# Refining a nanobody against a Bartonella MmcQ/YjbR protein

The surface our nanobody covered was a patch of strands and loops, rich in aromatic side chains and edged with basic ones. It belonged to an MmcQ/YjbR family DNA-binding protein from an unclassified Bartonella.

Target sequence: MSLYDVKDFDEFVTSLKSVTLHDQWHARVAKIGGKFFAALGVKGGLWVDCLVFKVAPSSYLMMLEQDGIKRAPYTSSTWPAVHKNSELTDDELKIYIARPYDIVVKSLTRKKRQECGVE

Starting nanobody: EVQLVESGGGLVQPGGSLRLSCAASGVTSSNYVMGWFRQAPGKGREFVATHESKKNGGRTNYADSVKGRFTISRDNAGNSVYLQMNSLRAEDTAVYYCLFLYYDFDKGILYPEYWGQGTQVTVSS

Folding the sequences together gives this model.
């Protein structure tokens, strides 16, 4: 099992409530309430072999010091691109990806949370 | 509405050079990236190079296959991007498409991709 496989990525992110999947920006993109929180880069794109997800500012700075982790191209904020050759395990990645899901849910308006079924 | 016009393609021998240009019109925000993808016959479009606007740091990114041979640059006065292609090889033969993306990652919004019509680059002896 590898989160860098589209099937395993899809299975994990859809285990989070009300997540939708999209193919855009040369990536498999996970959204909640229309907002992007994680993506798996596909062949031919700039994020190929990478997982891209939002993190807290303190986590971002620490992650960028690790081999195989760089700022995701196109981003101007706390979005690392974690290459498949990094030392992060699938279990660690699942924890990292679940955090931006929660952050984005909390950033939605009450109306939008009700529409998406995430309260 | 953003519109993109590419130019500068052509036929060139291996080892030769070409300079591609892309002009964007209808740009309503300074928070964007422009760049180039290419599509060889029978293949999907693939990333070549991107240049972020100067307001967003002016960062550049290149595909490994073109690093050291291609240089992307921007016109600060207008919304134009250029691709200087040196040491061209037969495998660089493709239609080159200009890409424009607005982005707002702080809000988690991925805007639609805007593409030009493409300009043909052919590297042949």
């Amino acid at each position: 099992m590898s989160l860098y496989d589209v099937k395993d990525f899809d299975e994990f992110v859809t285990s989070l409530k009300s997540v939708t999947l999209h193919d855009q920006w040369h990536a498999r993109v996970a959204k909640i309430g229309g907002k992007f929180f994680a993506a798996l880069g596909v062949k031919g794109g700039l994020w190929v072999d990478c997982l891209v997800f939002k993190v807290a500012p303190s986590s971002y700075l620490m992650m960028l010091e690790q081999d195989g982790i760089k700022r995701a191209p196109y981003t101007s904020s706390t979005w690392p691109a974690v290459h498949k050759n990094s030392e992060l395990t699938d279990d660690e990645l699942k924890i990292y990806i679940a955090r931006p899901y929660d952050i984005v849910v909390k950033s939605l308006t009450r109306k939008k949370r009700q529409e998406c079924g995430v309260e | 509405e953003v519109q993109l016009v590419e130019s500068g393609g052509g036929l060139v021998q291996p080892g030769g050079s070409l300079r591609l240009s892309c002009a964007a019109s209808g740009v309503t925000s300074s928070n964007y990236v422009m760049g180039w993808f290419r599509q060889a016959p029978g293949k999907g479009r693939e990333f070549v190079a991107t240049h972020e606007s100067k307001k967003n740091g002016g960062r550049t990114n290149y595909a490994d296959s073109v690093k050291g041979r291609f240089t992307i640059s921007r016109d600060n006065a207008g919304n134009s991007v250029y691709l200087q292609m040196n040491s061209l090889r037969a495998e660089d033969t493709a239609v080159y498409y200009c890409l424009f993306l607005y982005y707002d990652f702080d809000k988690g919004i991925l805007y639609p991709e805007y593409w030009g019509q493409g300009t043909q680059v052919t590297v042949s002896s």

Every structure and outcome here was computed, not measured, and may be mistaken. Numbering runs sequentially along each chain rather than by an antibody scheme. All changes were made in the nanobody, each round building on the best design so far, the current lead.

## Leu110→Phe/Tyr111→Gly

We began in CDR3, where Leu110 lay against the target's Gln24, Trp25, Val29 and Phe36. Its backbone hydrogen-bonded to Gln24, and that of Tyr111 to Trp25. With these changes, the nanobody was predicted to bind more loosely.

Phe110 reached the target's Trp47 but left Gln24, and Gly111 only grazed Trp25. Both backbone bonds disappeared, probably costing more than the added packing repaid.

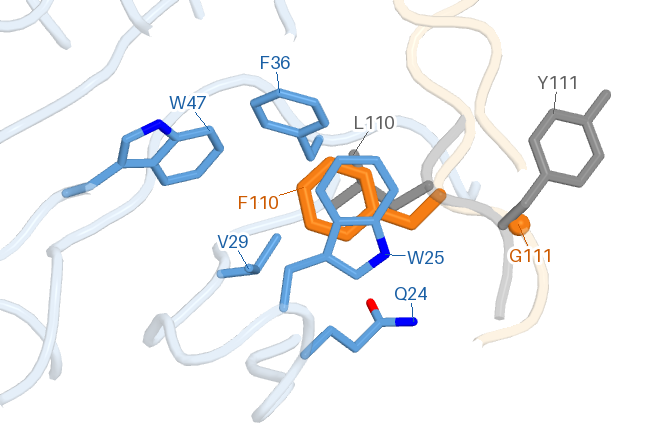
Leu110→Phe/Tyr111→Gly beside target Gln24, Trp25, Val29, Phe36 and Trp47, with old side chains gray, new ones orange and target residues blue. Throughout, dashed lines are the polar contacts of just the one model drawn; a bond that most other predictions lack is treated as absent in the text.

## Tyr102→His/Tyr111→Ile

In CDR3, Tyr102 only brushed the target's Trp25, to which Tyr111 made its backbone bond. Predicted affinity fell sharply.

No reliable complex emerged. Either tyrosine may have helped shape the loop, but we could not tell which change did the damage.

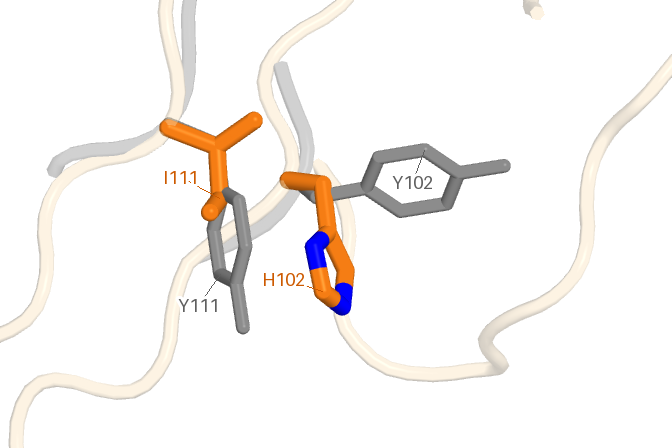
Tyr102→His/Tyr111→Ile, with no target residue close enough to draw.

## Gly108→Asp/Leu110→Ile

CDR3's Gly108 paired backbone to backbone with the target's Phe36, next to Leu110's hydrophobic contacts. The modelled complex formed far less readily.

Its pose was uncertain. Replacing a flexible glycine, or branching the side chain near the backbone at 110, could have strained this stretch.

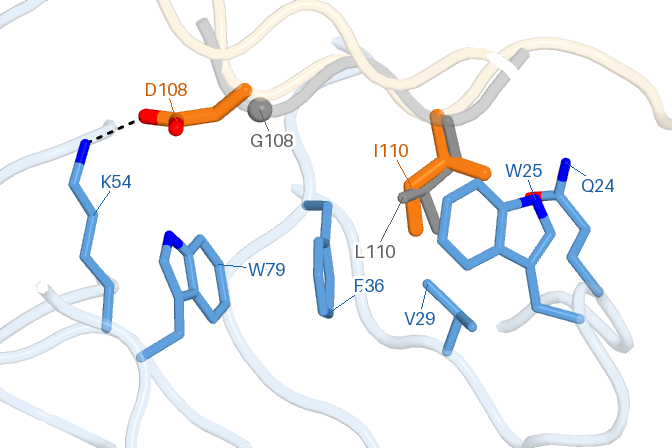
Gly108→Asp/Leu110→Ile near target Gln24, Trp25, Val29, Phe36, Lys54 and Trp79.

## Glu52→Ile

Glu52, in CDR2, formed a salt bridge with the target's Arg71 and hydrogen-bonded to the backbone of Tyr74. This variant fell far short of the current lead in predicted binding.

It found no dependable pose. Isoleucine can make neither interaction, so this lone change suggested that the carboxylate was an anchor.

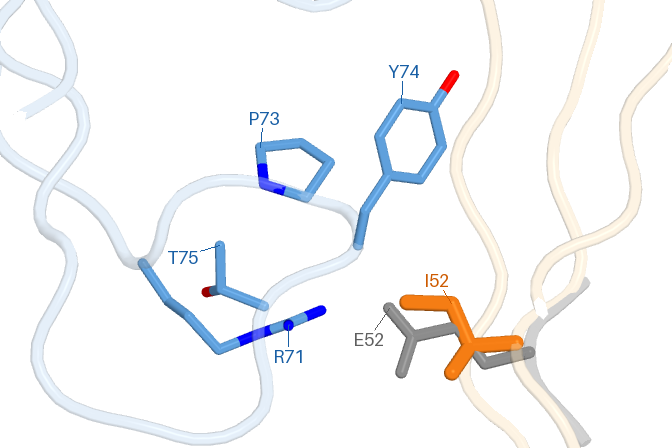
Glu52→Ile, overlaid on the earlier pose, near target Arg71, Pro73, Tyr74 and Thr75.

## Gly58→Tyr

Gly58, also in CDR2, had no lasting contact with the target. With tyrosine there, the nanobody was predicted to bind more tightly, and it became the current lead.

Tyr58 made no steady contact either. However, the binder's Asn56 gained a hydrogen bond to the backbone of target Tyr74, and its Phe105 now rested against that residue. The effect was probably indirect, perhaps through a less floppy CDR2.

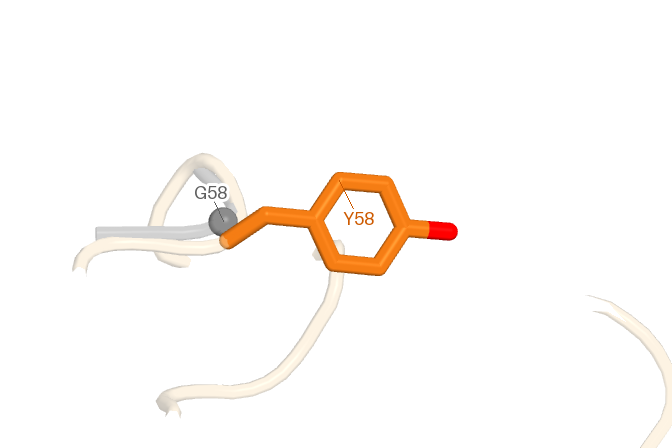
Gly58→Tyr, with no target residue within drawing range.

## Tyr103→Phe/Lys107→Thr

Back in CDR3, Tyr103 leaned on the target's Trp25, and Lys107 skimmed its Lys35. Computed affinity went down.

Phe103 and Thr107 kept essentially the same contacts, which left the decline unexplained.

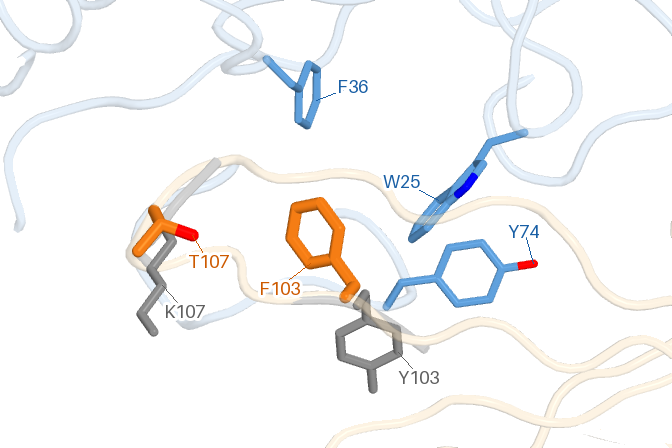
Tyr103→Phe/Lys107→Thr near target Trp25, Phe36 and Tyr74.

## Arg59→Trp/Gly108→Ser

CDR2's Arg59 lay against the target's Arg71 despite their like charges, while Gly108 held the backbone of target Phe36. The complex was predicted to form less readily.

Trp59 still met Arg71, and Ser108 kept the backbone bond while pressing on Lys35 and Phe36. New hydrogen bonds reached target Trp79 and Gln24, but the binder's Asn56 and Phe105 let go of Tyr74. That loss may have outweighed the relief from repulsion.

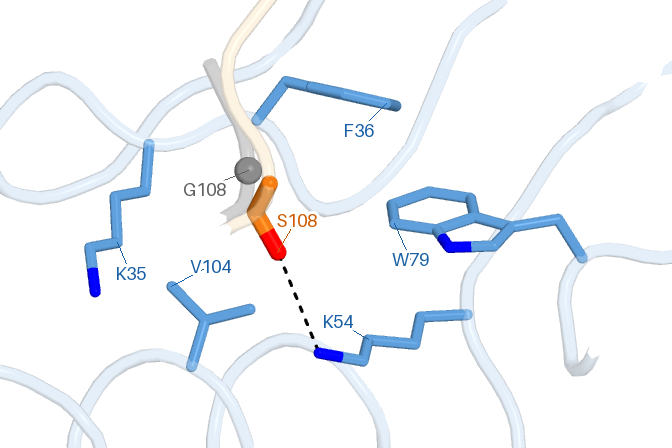
Gly108→Ser near target Lys35, Phe36, Lys54 and Trp79.

## Tyr103→Arg/Gly108→Asp

These changes put charges where Tyr103 had touched the target's Trp25 and Gly108 had bonded to its Phe36. The variant trailed the current lead in modelled binding.

The new contacts looked attractive: Arg103 bonded to the backbone of target Tyr74, and Asp108 kept the Phe36 bond and added a salt bridge to Lys54. Yet the binder's Asn56 lost Tyr74, and its Phe105 lost Tyr74 and Trp47. The gains apparently did not cover those losses.

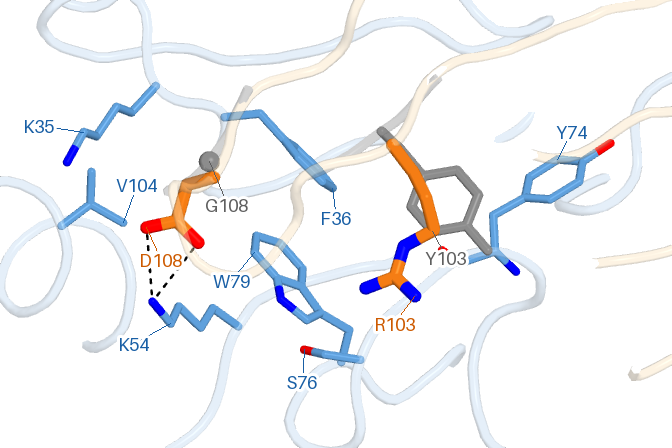
Tyr103→Arg/Gly108→Asp near target Lys35, Phe36, Lys54, Tyr74 and Trp79.

## Leu101→Val/Tyr103→Arg

CDR3's Leu101 touched both Trp25 and Tyr74 of the target, and Tyr103 touched Trp25. The pair was predicted to make binding much looser.

No trustworthy pose was found. Arg103 had allowed one in the previous round, so suspicion fell on valine, possibly too short to span the rings, though it was not tested alone.

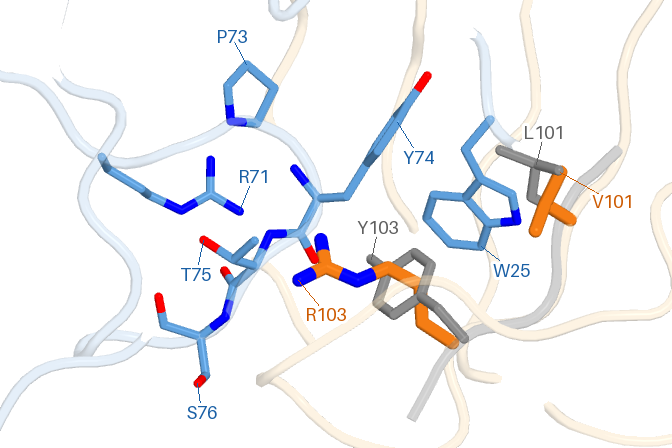
Leu101→Val/Tyr103→Arg, overlaid on the earlier pose, near target Trp25, Arg71 and Tyr74.

## Asn56→Pro

CDR2's Asn56 hydrogen-bonded to the backbone of the target's Tyr74. Expected affinity dropped.

Pro56 made no stable contact, and the binder's Tyr103 and Phe105 slipped off target Trp25 and Tyr74, respectively. Proline cannot donate a hydrogen bond and restricts the backbone, and either could have loosened the fit.

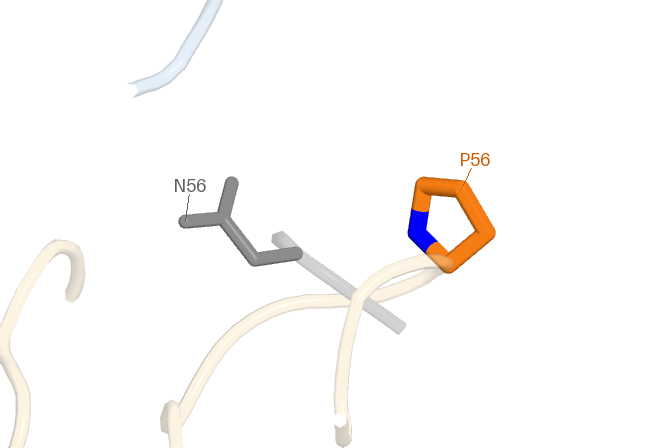
Asn56→Pro, with the old binder overlaid on the new pose and no target residue near enough to draw.

## Leu101→Glu/Glu113→Tyr

Leu101 spanned the target's Trp25 and Tyr74, while Glu113, also in CDR3, lay against Trp25 and bonded to its backbone. In the prediction, the complex formed much less readily.

The pose was unresolved. Burying an acid between aromatic rings is generally costly, but losing Glu113 could also have contributed.

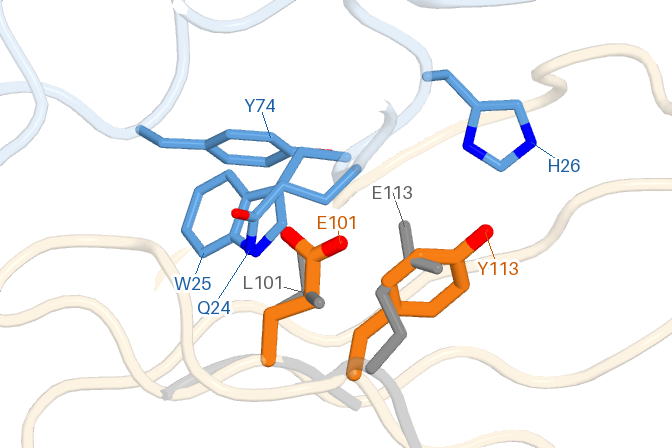
Leu101→Glu/Glu113→Tyr, overlaid on the earlier pose, near target Gln24, Trp25, His26 and Tyr74.

## Tyr103→Ser

This round removed only the ring that rested on the target's Trp25. The variant roughly matched the current lead in predicted binding and was not kept.

Ser103 merely grazed target Tyr74, which suggested that a ring at 103 was dispensable.

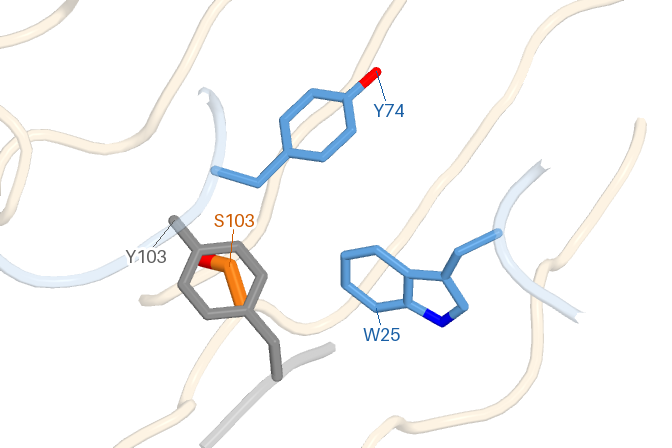
Tyr103→Ser near target Trp25 and Tyr74.

## Phe105→Tyr/Gly108→Val

CDR3's Phe105 nestled among the target's Trp25, Phe36, Trp47, Tyr74, Thr75 and Trp79, with Gly108 bonded to Phe36 nearby. This nanobody was predicted to bind far more loosely.

It had no convincing pose. The hydroxyl may have crowded a largely hydrophobic pocket, or valine may have distorted the backbone pairing.

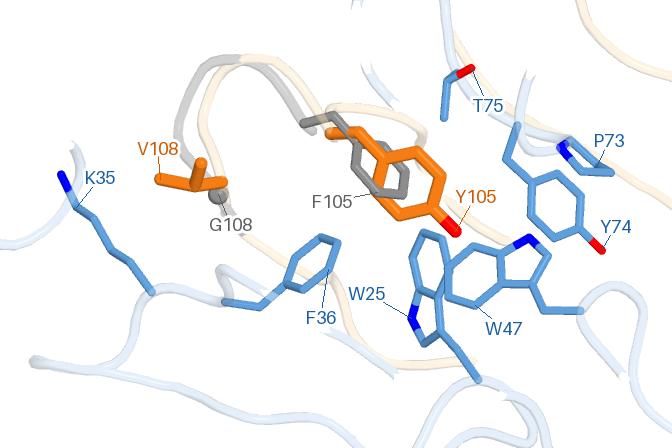
Phe105→Tyr/Gly108→Val near target Trp25, Lys35, Phe36, Trp47 and Tyr74.

## Tyr103→Asp/Lys107→Ser

We returned to Tyr103, on the target's Trp25, and Lys107, at the fringe of its Lys35. Predicted affinity rose, and both changes were carried forward.

Neither new residue touched the target much. The binder's Asp106 gained a hydrogen bond to target Ser76, although its Leu101 and Phe105 stopped resting on Tyr74. A more negative CDR3 may have suited the nearby target lysines, but neither change could be credited alone.

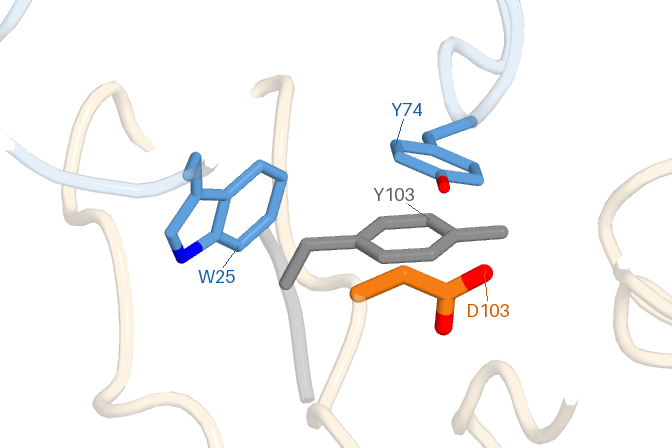
Tyr103→Asp near target Trp25 and Tyr74.

## Arg59→Gln/Leu99→Ile

Arg59 still sat against the target's Arg71, and Leu99, at the base of CDR3, brushed its Tyr74. The computed complex formed far less readily.

No credible pose remained to explain why. For a second time, a variant without the like-charge pairing had fared worse, though again with another change alongside.

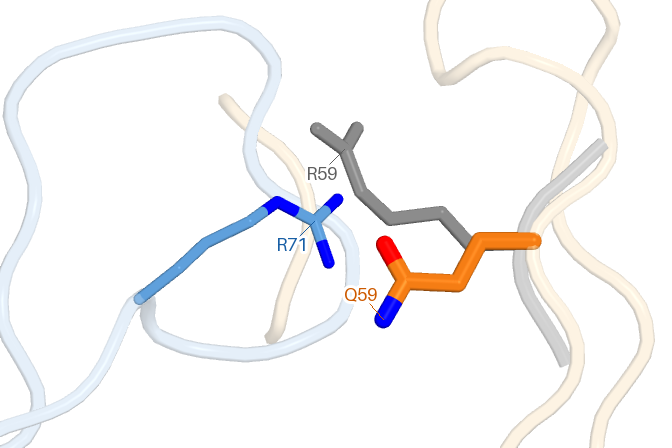
Arg59→Gln, overlaid on the earlier pose, beside target Arg71.

## Leu101→His/Phe105→Ile

By now Leu101 leaned only on the target's Trp25, and Phe105 on its Trp25, Phe36, Trp47, Thr75 and Trp79. The variant outperformed the current lead in predicted binding and replaced it.

His101 touched both Trp25 and Tyr74, while Ile105 gave up Trp79 and reached Tyr74. The binder's Thr50 gained a hydrogen bond to Tyr74, and its Asp106 met Thr75 and bonded to the backbone of Ser76. Together, the changes seemed to seat the nanobody closer to this target loop.

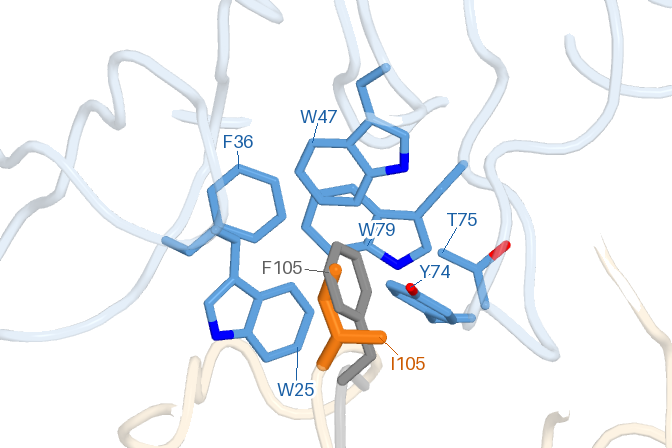
Phe105→Ile among target Trp25, Phe36, Trp47, Tyr74, Thr75 and Trp79.

## His101→Phe

His101 now bridged the target's Trp25 and Tyr74. With phenylalanine there, binding was predicted to be much looser.

No reliable pose survived. Since leucine had been accommodated, hydrophobicity alone was an unlikely cause, and the larger ring perhaps did not fit.

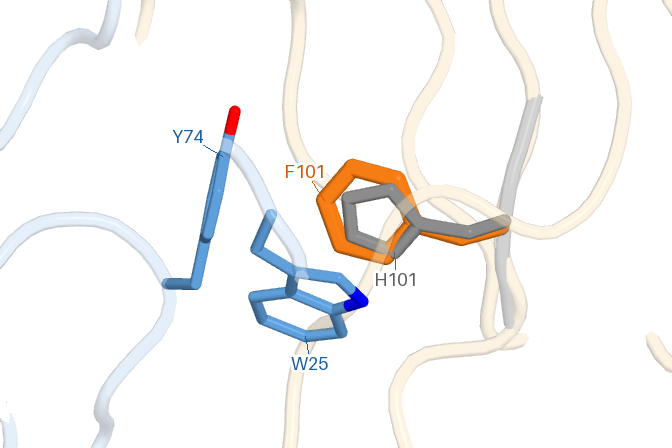
His101→Phe, overlaid on the earlier pose, near target Trp25 and Tyr74.

## Tyr111→Trp

Tyr111 held the target's Trp25 through a backbone hydrogen bond. Modelled affinity fell steeply.

Trp111 lay on a different patch, the target's Lys54, Val55, Ala56, Pro57 and Ile103. The binder's Thr50 lost target Tyr74, and its Ser107 lost a backbone bond to Lys35. The bulkier ring appeared to have shifted the whole pose.

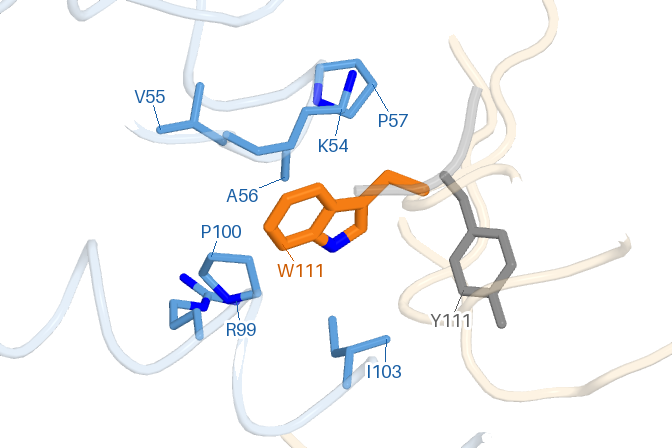
Tyr111→Trp, with the old binder overlaid on the new pose, near target Lys54, Val55, Ala56, Pro57 and Ile103.

## What this target wants

The best design carried Gly58→Tyr/Leu101→His/Tyr103→Asp/Phe105→Ile/Lys107→Ser. It was predicted to bind far better than the starting nanobody, with a confidently modelled interface.

Final sequence: EVQLVESGGGLVQPGGSLRLSCAASGVTSSNYVMGWFRQAPGKGREFVATHESKKNGYRTNYADSVKGRFTISRDNAGNSVYLQMNSLRAEDTAVYYCLFHYDDIDSGILYPEYWGQGTQVTVSS

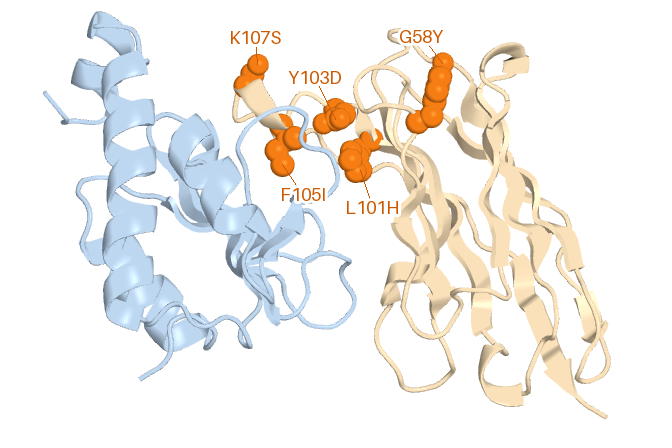
The final complex, with the target pale blue, the binder pale orange and side chains differing from the start as orange spheres.

The predictions favored a binder that gripped the target's Trp25 and Tyr74 together, with a medium-sized residue such as histidine at 101 and a hydrophobic one such as isoleucine at 105. Around them, the binder's Leu110 covered target Val29 and Phe36, its Gly108 and Tyr111 supplied backbone bonds, and its framework aromatics Phe37, Phe47 and Trp115 extended the footprint.

On the polar side, they favored an acid at binder position 52 facing target Arg71, hydrogen bonds from Thr50 and Asn56 to target Tyr74, and Asp106 bonding to target Ser76 and Ser77. Tyrosine at 58 helped without steady contact, and small polar or acidic residues suited 103 and 107 in combination.

They disfavored isoleucine at 52, proline at 56, phenylalanine at 101 and tryptophan at 111. Replacing the binder's Arg59, Gly108 or Leu110 also fared poorly, though only ever in paired changes. Above all, extra contacts brought no predicted gain when they came at the expense of existing backbone bonds and hydrophobic packing together.